The binder covers a patch of a TBC1 domain-containing protein from Sauria where a helix, bearing both lysines and hydrophobic side chains, lies beside a strand. The binder is a nanobody, and it meets this surface with its three CDR loops and part of its framework. Every structure and outcome here comes from computational prediction, not from measurement.

Target sequence: MSDDDRKEVVNIQTWINKPDIKHHFPCSEVKESGHMFPSHLLVTTTHMYCLREIVSRKGFAYIQSRQALNAVVKITSKKKHPELITFKYGNSTASGIEILAIERYLIPNAGDATKAIKLQIMKVLDALES

Starting nanobody: EVQLVESGGGLVQPGRSLTLSCAASGFTDDNDVLGWYRQAPGKQRELVAAILDGITLYADSVKGRFTISRDNAKNSIYLQMNSLRPEDTALYYCAKLAFDIDDDSGGGIKRYWGQGTQVTVSS

Predicted starting complex, target first:
Amino acid sequence: MSDDDRKEVVNIQTWINKPDIKHHFPCSEVKESGHMFPSHLLVTTTHMYCLREIVSRKGFAYIQSRQALNAVVKITSKKKHPELITFKYGNSTASGIEILAIERYLIPNAGDATKAIKLQIMKVLDALES
Amino acid sequence: EVQLVESGGGLVQPGRSLTLSCAASGFTDDNDVLGWYRQAPGKQRELVAAILDGITLYADSVKGRFTISRDNAKNSIYLQMNSLRPEDTALYYCAKLAFDIDDDSGGGIKRYWGQGTQVTVSS
């Protein structure tokens, strides 16, 4: 029994076509080990999802990650690797930033993806600030 | 330090148009999101429109009536508001959401606000 057997399996096209999906970015999920998993980054008005493709079952994916957009505290990349985007999730407090999770994605046209995601984050954050 | 100064608010009749301007007096990075928020009496502040490198986002309530634009030469953004309704009455704020794209930089996501300009739509 693997960790993949415990995750929800979904149909990729069904999820991409949901009315609340604002953006879809085909990508690779990149682990600290360097392993890369073909994936889909889906953005709603409030959340970001990583659907990791199931190699043996075309058209299907595990819901690998679900993160609230209002939990994004940093979006970074290195100049030498602009397609590799790091999302850091957690809390912003008066004393600083607390990082609770880190996810890395290799995204073709990463500039377009980060612009779209930044715009959605701006929309989500308006409800929390004065 | 970035300062955002709004102008162009006023009293207008329903169905008329108004253009808001926001001048940035400091440096604004191409990676930053600029936009307009509004807050009506007794309501939460809401995003009206945002722009990043030509890509725009609008609230559903203003889509088709309002247009955001950016003039990089004047370091300014604008909100063209057409077909104004009494429900558009609010204090309108220019805002900036700054992102750092380099690893190990100091700050996270930072938000900057202007002082606001009042728009009143009344018959």

Residues are numbered sequentially along each chain, not by an antibody scheme. Each mutant is made from, and compared with, the working design, meaning the best nanobody so far.

Binder L34, in CDR1, only grazes target M122. What happens to affinity when L34I is introduced?

Result: Predicted affinity holds about steady, and L34 stays. Isoleucine is just as marginal to target M122, so the change in branching probably matters little to the interface.

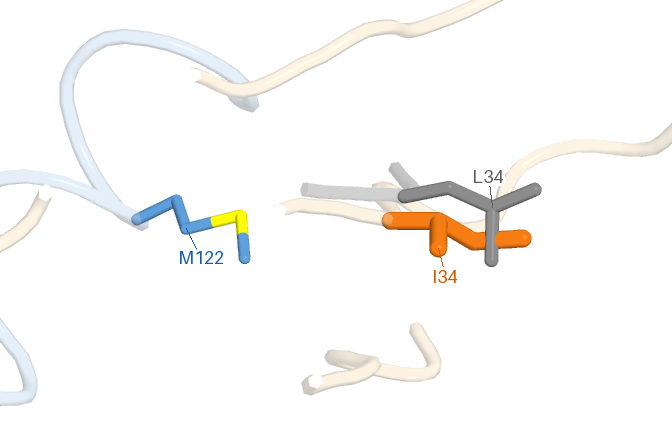
L34I is shown beside target M122, with the old side chain gray, the new one orange and the target's residues blue. Only one of the repeated predictions is pictured each time, with dashes for its possible hydrogen bonds; the discussion ignores those that don't recur across predictions.

The backbone of binder N31 hydrogen-bonds to target K118, V33 rests against target K118 and M122, and L52 lies across target K115, K118 and L119. Binder D102 has no steady partner. Does N31G+V33L+L52Y+D102T weaken or strengthen the association?

Result: It is predicted to weaken it, and the mutant is set aside. No reliable pose emerges. Larger side chains at 33 and 52 may crowd the target helix, but no single mutation can be blamed.

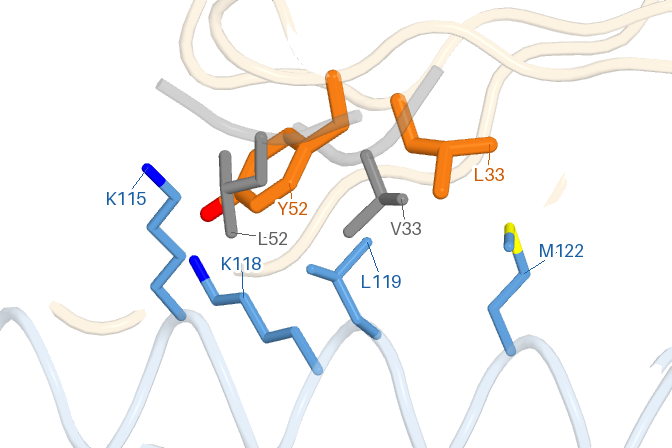
L52Y and V33L are shown with target K115, K118, L119 and M122.

In CDR2, I51 brushes target L119, and I55 sits against target K115 and L119. In CDR3, F99 contacts target I75, K118 and I121, while I109 covers target V72 and V73 and pairs backbones with the latter. What happens to binding with I51R+I55V+F99Y+I109F?

Result: Predicted binding gets far weaker, so none of these is kept. The complex cannot be modelled with confidence. The added charge or the bulkier CDR3 side chains might disturb the hydrophobic fit.

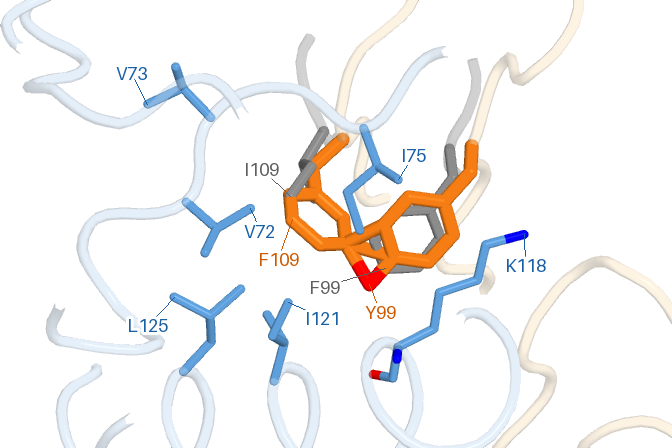
I109F and F99Y are shown with target V72, V73, I75, K118, I121 and L125.

Binder D103, in CDR3, just reaches target T76. What is the binding consequence of D103E?

Result: Improvement. The predicted gain is large, and E103 enters the working design. Glutamate settles against target T76, plausibly because its extra methylene gives it the reach. Elsewhere, binder S105 gains a hydrogen bond to target K74, and binder L57 gains contact with target Q120.

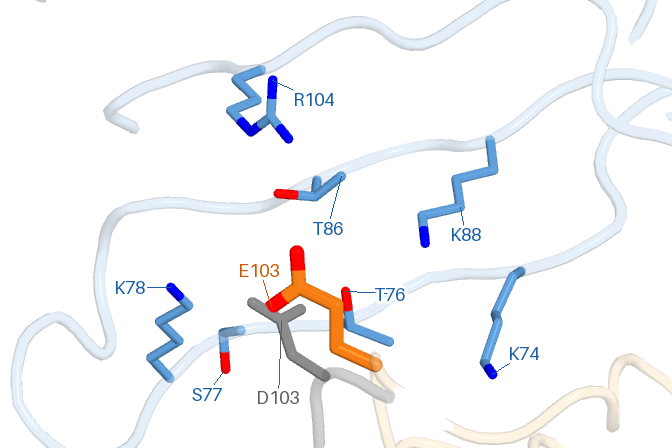
D103E is shown with target residues including K74, T76 and K88.

Binder G107, in CDR3, hydrogen-bonds through its backbone to target K74. After G107S, is the nanobody a better or worse binder than the working design?

Result: It is predicted to bind far worse, so glycine stays. Serine keeps the backbone bond and binder E103 gains a hydrogen bond to target T76, but binder S105 loses its bond to target K74. The loop may need glycine's small size or backbone freedom to fit around that lysine.

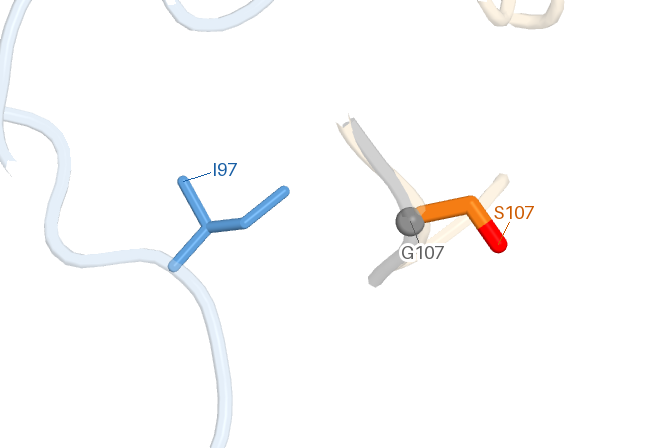
G107S is shown beside target I97.

Binder R111, in CDR3, lies against target L125 and E129, hydrogen-bonding to the backbone of the first and forming a salt bridge with the second. Is complex formation favored or disfavored by R111K?

Result: Neither; predicted formation is about the same, and R111 remains. Lysine retains only the bond to the backbone of target L125, which suggests that the salt bridge contributes little.

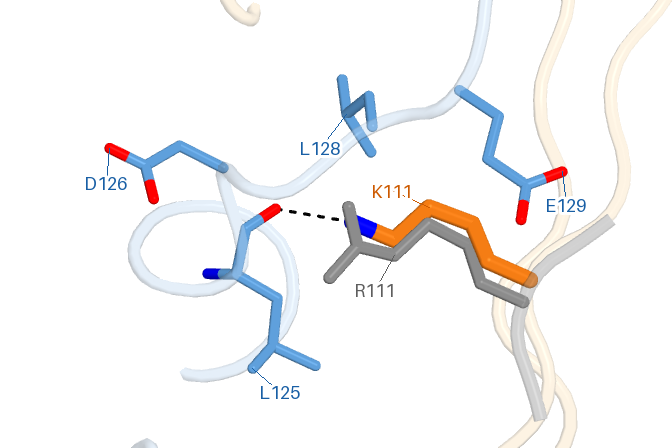
R111K is shown with target L125, D126, L128 and E129.

Binder D102, in CDR3, now makes a backbone hydrogen bond to target K74. What happens to affinity when D102L is introduced?

Result: Predicted affinity falls, and D102 is retained. The backbone bond survives, so the contacts do not explain the drop. Possibly a negative charge suits this lysine-rich neighborhood better than an exposed leucine does.

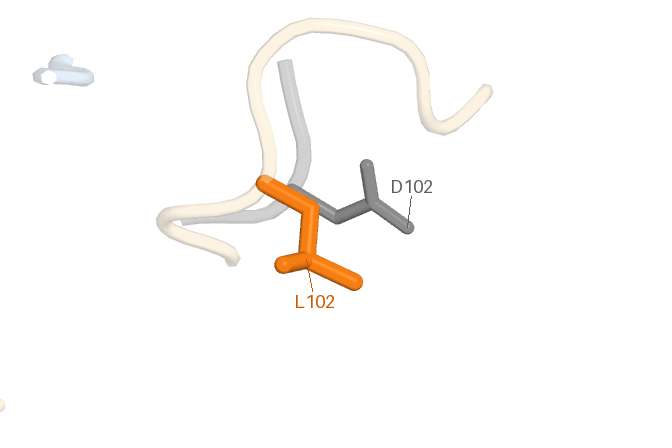
D102L is shown with no target residue close enough to draw.

Binder L57, in CDR2, leans on target L119 and Q120. Does L57H weaken or strengthen the association?

Result: It weakens the modelled association and is dropped. Histidine instead contacts and hydrogen-bonds to target K123. Binder F99 loses touch with target I121, while binder W113 gains a hydrogen bond to target E129. The new polar contacts apparently fail to repay the lost packing.

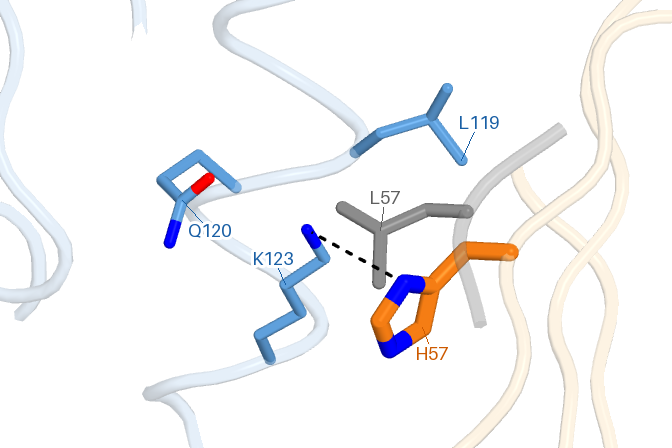
L57H is shown with target L119, Q120 and K123.

Binder V33, in CDR1, nestles against target K118 and M122. What happens to binding if we go with V33F?

Result: Binding is predicted to get much weaker, and valine stays. There is no trustworthy pose to inspect, but a phenyl ring is probably too large for a position so close to the target helix.

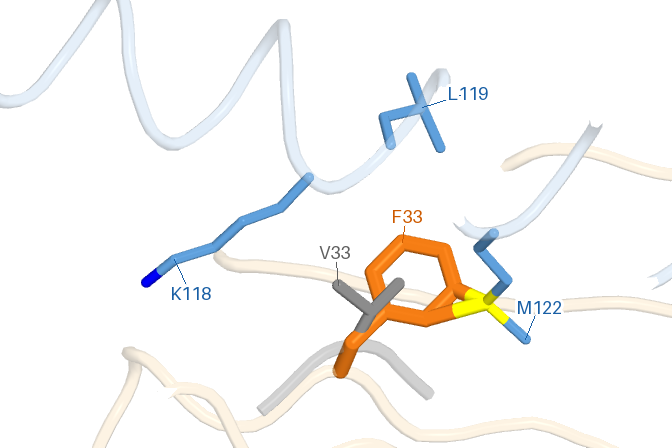
V33F is shown with target K118, L119 and M122.

Binder I101, in CDR3, makes only glancing contact with target I75 and T76. What verdict describes the binding consequence of I101D?

Result: Improvement, as computed, and D101 joins E103 in the working design. The aspartate itself still only skims those residues, but neighboring binder D100 gains a salt bridge to target K74. Backbone hydrogen bonds from binder N31 to target K118 and binder S105 to target K74 are lost. Trading a little-used hydrophobic side chain for an acid likely suits this positively charged surface.

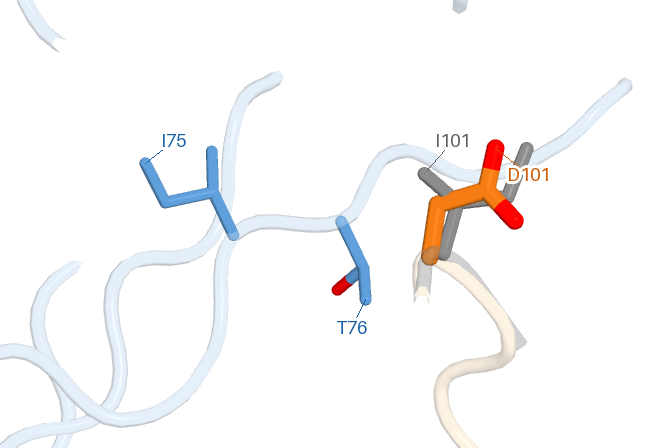
I101D is shown with target I75 and T76.

Binder L34 grazes target M122, and binder G108 skims target V73 and I97. The backbones of binder D102 and E103 hydrogen-bond to target K74 and K88 respectively, with E103 also resting on target T76. Does L34F+D102Y+E103H+G108L make a better or worse binder than the working design?

Result: A far worse one by prediction, and it is not kept. F34 remains marginal, Y102 and H103 merely brush target S77, and L108 presses against target K74 and I97. Binder D101 gains a salt bridge to target K118, but binder D100, S105 and G107 all lose bonds to target K74. Dismantling that network is a likely cause, though the mutations' shares cannot be separated.

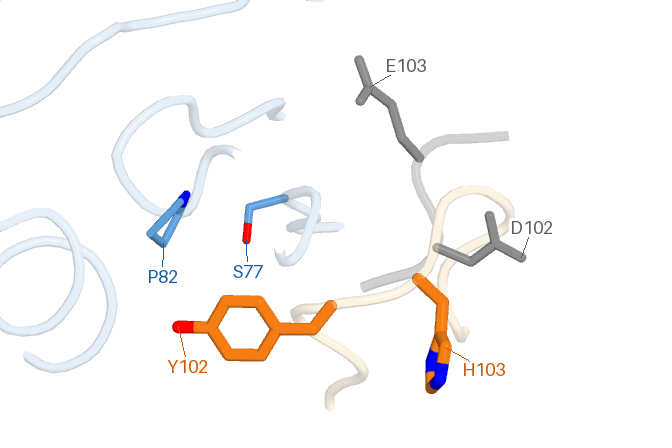
E103H and D102Y are shown near target S77 and P82, with the old binder laid onto the new pose.

Binder I51 lightly touches target L119, and L97 sits among target I121, M122 and L125. Binder S105 hydrogen-bonds to target K74, and I109 covers target V72 and V73. Is complex formation favored or disfavored by I51V+L97I+S105G+I109V?

Result: Strongly disfavored in the prediction, so the working design stands. V51 stays peripheral, I97 no longer reaches target I121, and V109 gives up target V72. G105 bonds to target K74 through its backbone, and binder D100 loses its salt bridge to that lysine. These losses on both helix and strand may add up.

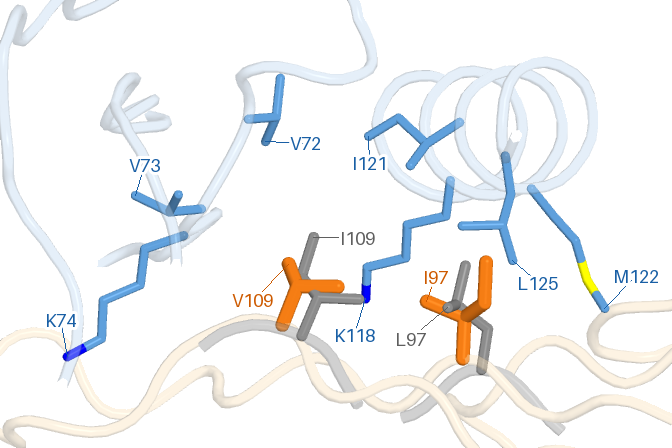
L97I and I109V are shown with target residues including V72, V73, I121, M122 and L125.

Binder G35 and A95 are at the fringe of target M122, L52 spans target K115, K118 and L119, and D100 forms a salt bridge with target K74. What happens to affinity when G35M+L52P+A95M+D100Y is introduced?

Result: Predicted affinity falls sharply, and the mutant is discarded. With no dependable pose, the cause is uncertain. Methionines could overfill small spaces, proline could distort CDR2, and tyrosine lacks the charge for a salt bridge.

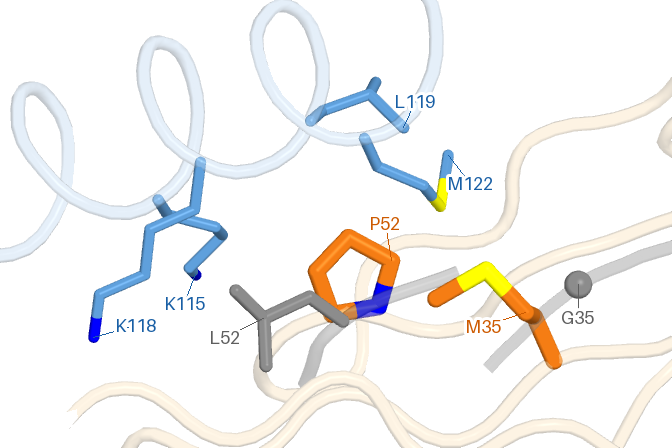
L52P and G35M are shown with target K115, K118, L119 and M122.

Binder L57 now lies against target L119, Q120 and K123. Does L57D weaken or strengthen the association?

Result: It does neither to any clear degree in the prediction, and the working design keeps leucine. Aspartate exchanges the packing for a salt bridge to target K123, while binder S105 and I109 regain backbone hydrogen bonds to target K74 and V73 respectively. The charge pair may compensate for lost packing more fully than histidine's hydrogen bond does.

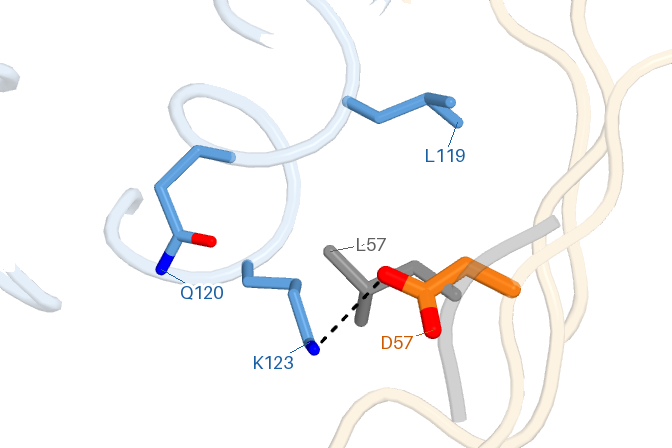
L57D is shown with target L119, Q120 and K123.

Binder D29, in CDR1, has no steady target contact, and L57 still meets target L119, Q120 and K123. Binder E103 rests on target T76 with a backbone bond to target K88. Binder R111 contacts target L125 and hydrogen-bonds to the target backbone at L125 and D126. What happens to binding with D29S+L57D+E103P+R111V?

Result: Predicted binding improves, and all four mutations are carried forward. S29 still has no steady partner, D57 forms a salt bridge with target K123, P103 keeps the contact with target T76, and V111 lies against target L125 and E129. Binder Y37 leaves its packing against target M122 and gains a hydrogen bond to the backbone of target K123, while binder R45 gains a salt bridge to target D126. Binder S105 adds a backbone bond to target K74, and I109 loses target V72. Proline may steady CDR3, but that is not isolated, and L57D alone makes little difference.

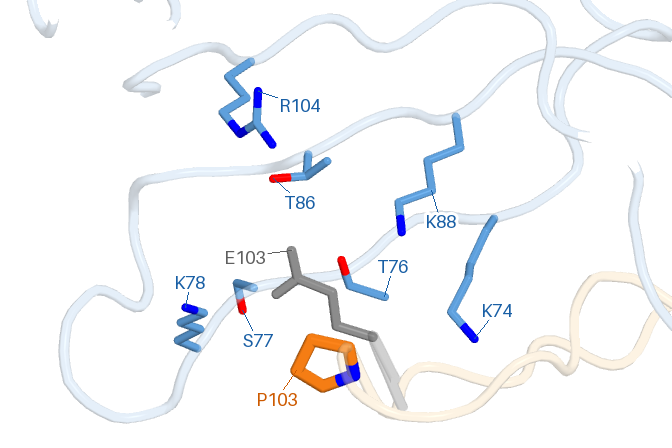
E103P is shown with target residues including K74, T76 and K88.

This mutant is the best overall and is predicted to bind far better than the start, with a confidently modelled interface. It differs from the start by D29S+L57D+I101D+D103P+R111V.

Final nanobody: EVQLVESGGGLVQPGRSLTLSCAASGFTSDNDVLGWYRQAPGKQRELVAAILDGITDYADSVKGRFTISRDNAKNSIYLQMNSLRPEDTALYYCAKLAFDDDPDSGGGIKVYWGQGTQVTVSS

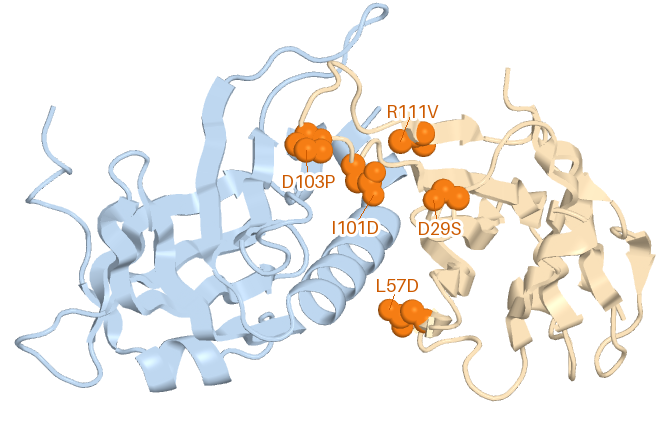
The final complex is shown with the target pale blue, the binder pale orange and side chains that differ from the start as orange spheres.

What does this target want from a binder? Along the helix, the predictions favor closely fitted hydrophobic side chains: binder V33, L47, L52, I55, L97 and F99 cover the target face from K115 to L125, with Y37 hydrogen-bonding to its backbone. Around them, binder D53, D57 and R45 pair with target K115, K123 and D126 respectively. Along the strand, they favor an acidic CDR3 stretch at 100 to 102, with binder D100, D102, S105 and G107 holding target K74, glutamate or proline at 103 against target T76, and I109 on target V73.

Binder position 57 accepts leucine or aspartate, and position 111 does not appear to need a charge. The predictions argue against a bulky ring at 33, histidine at 57, leucine at 102 and even serine in place of G107. Less certainly, they also disfavor combinations that trim the hydrophobic contacts or loosen the hold on target K74.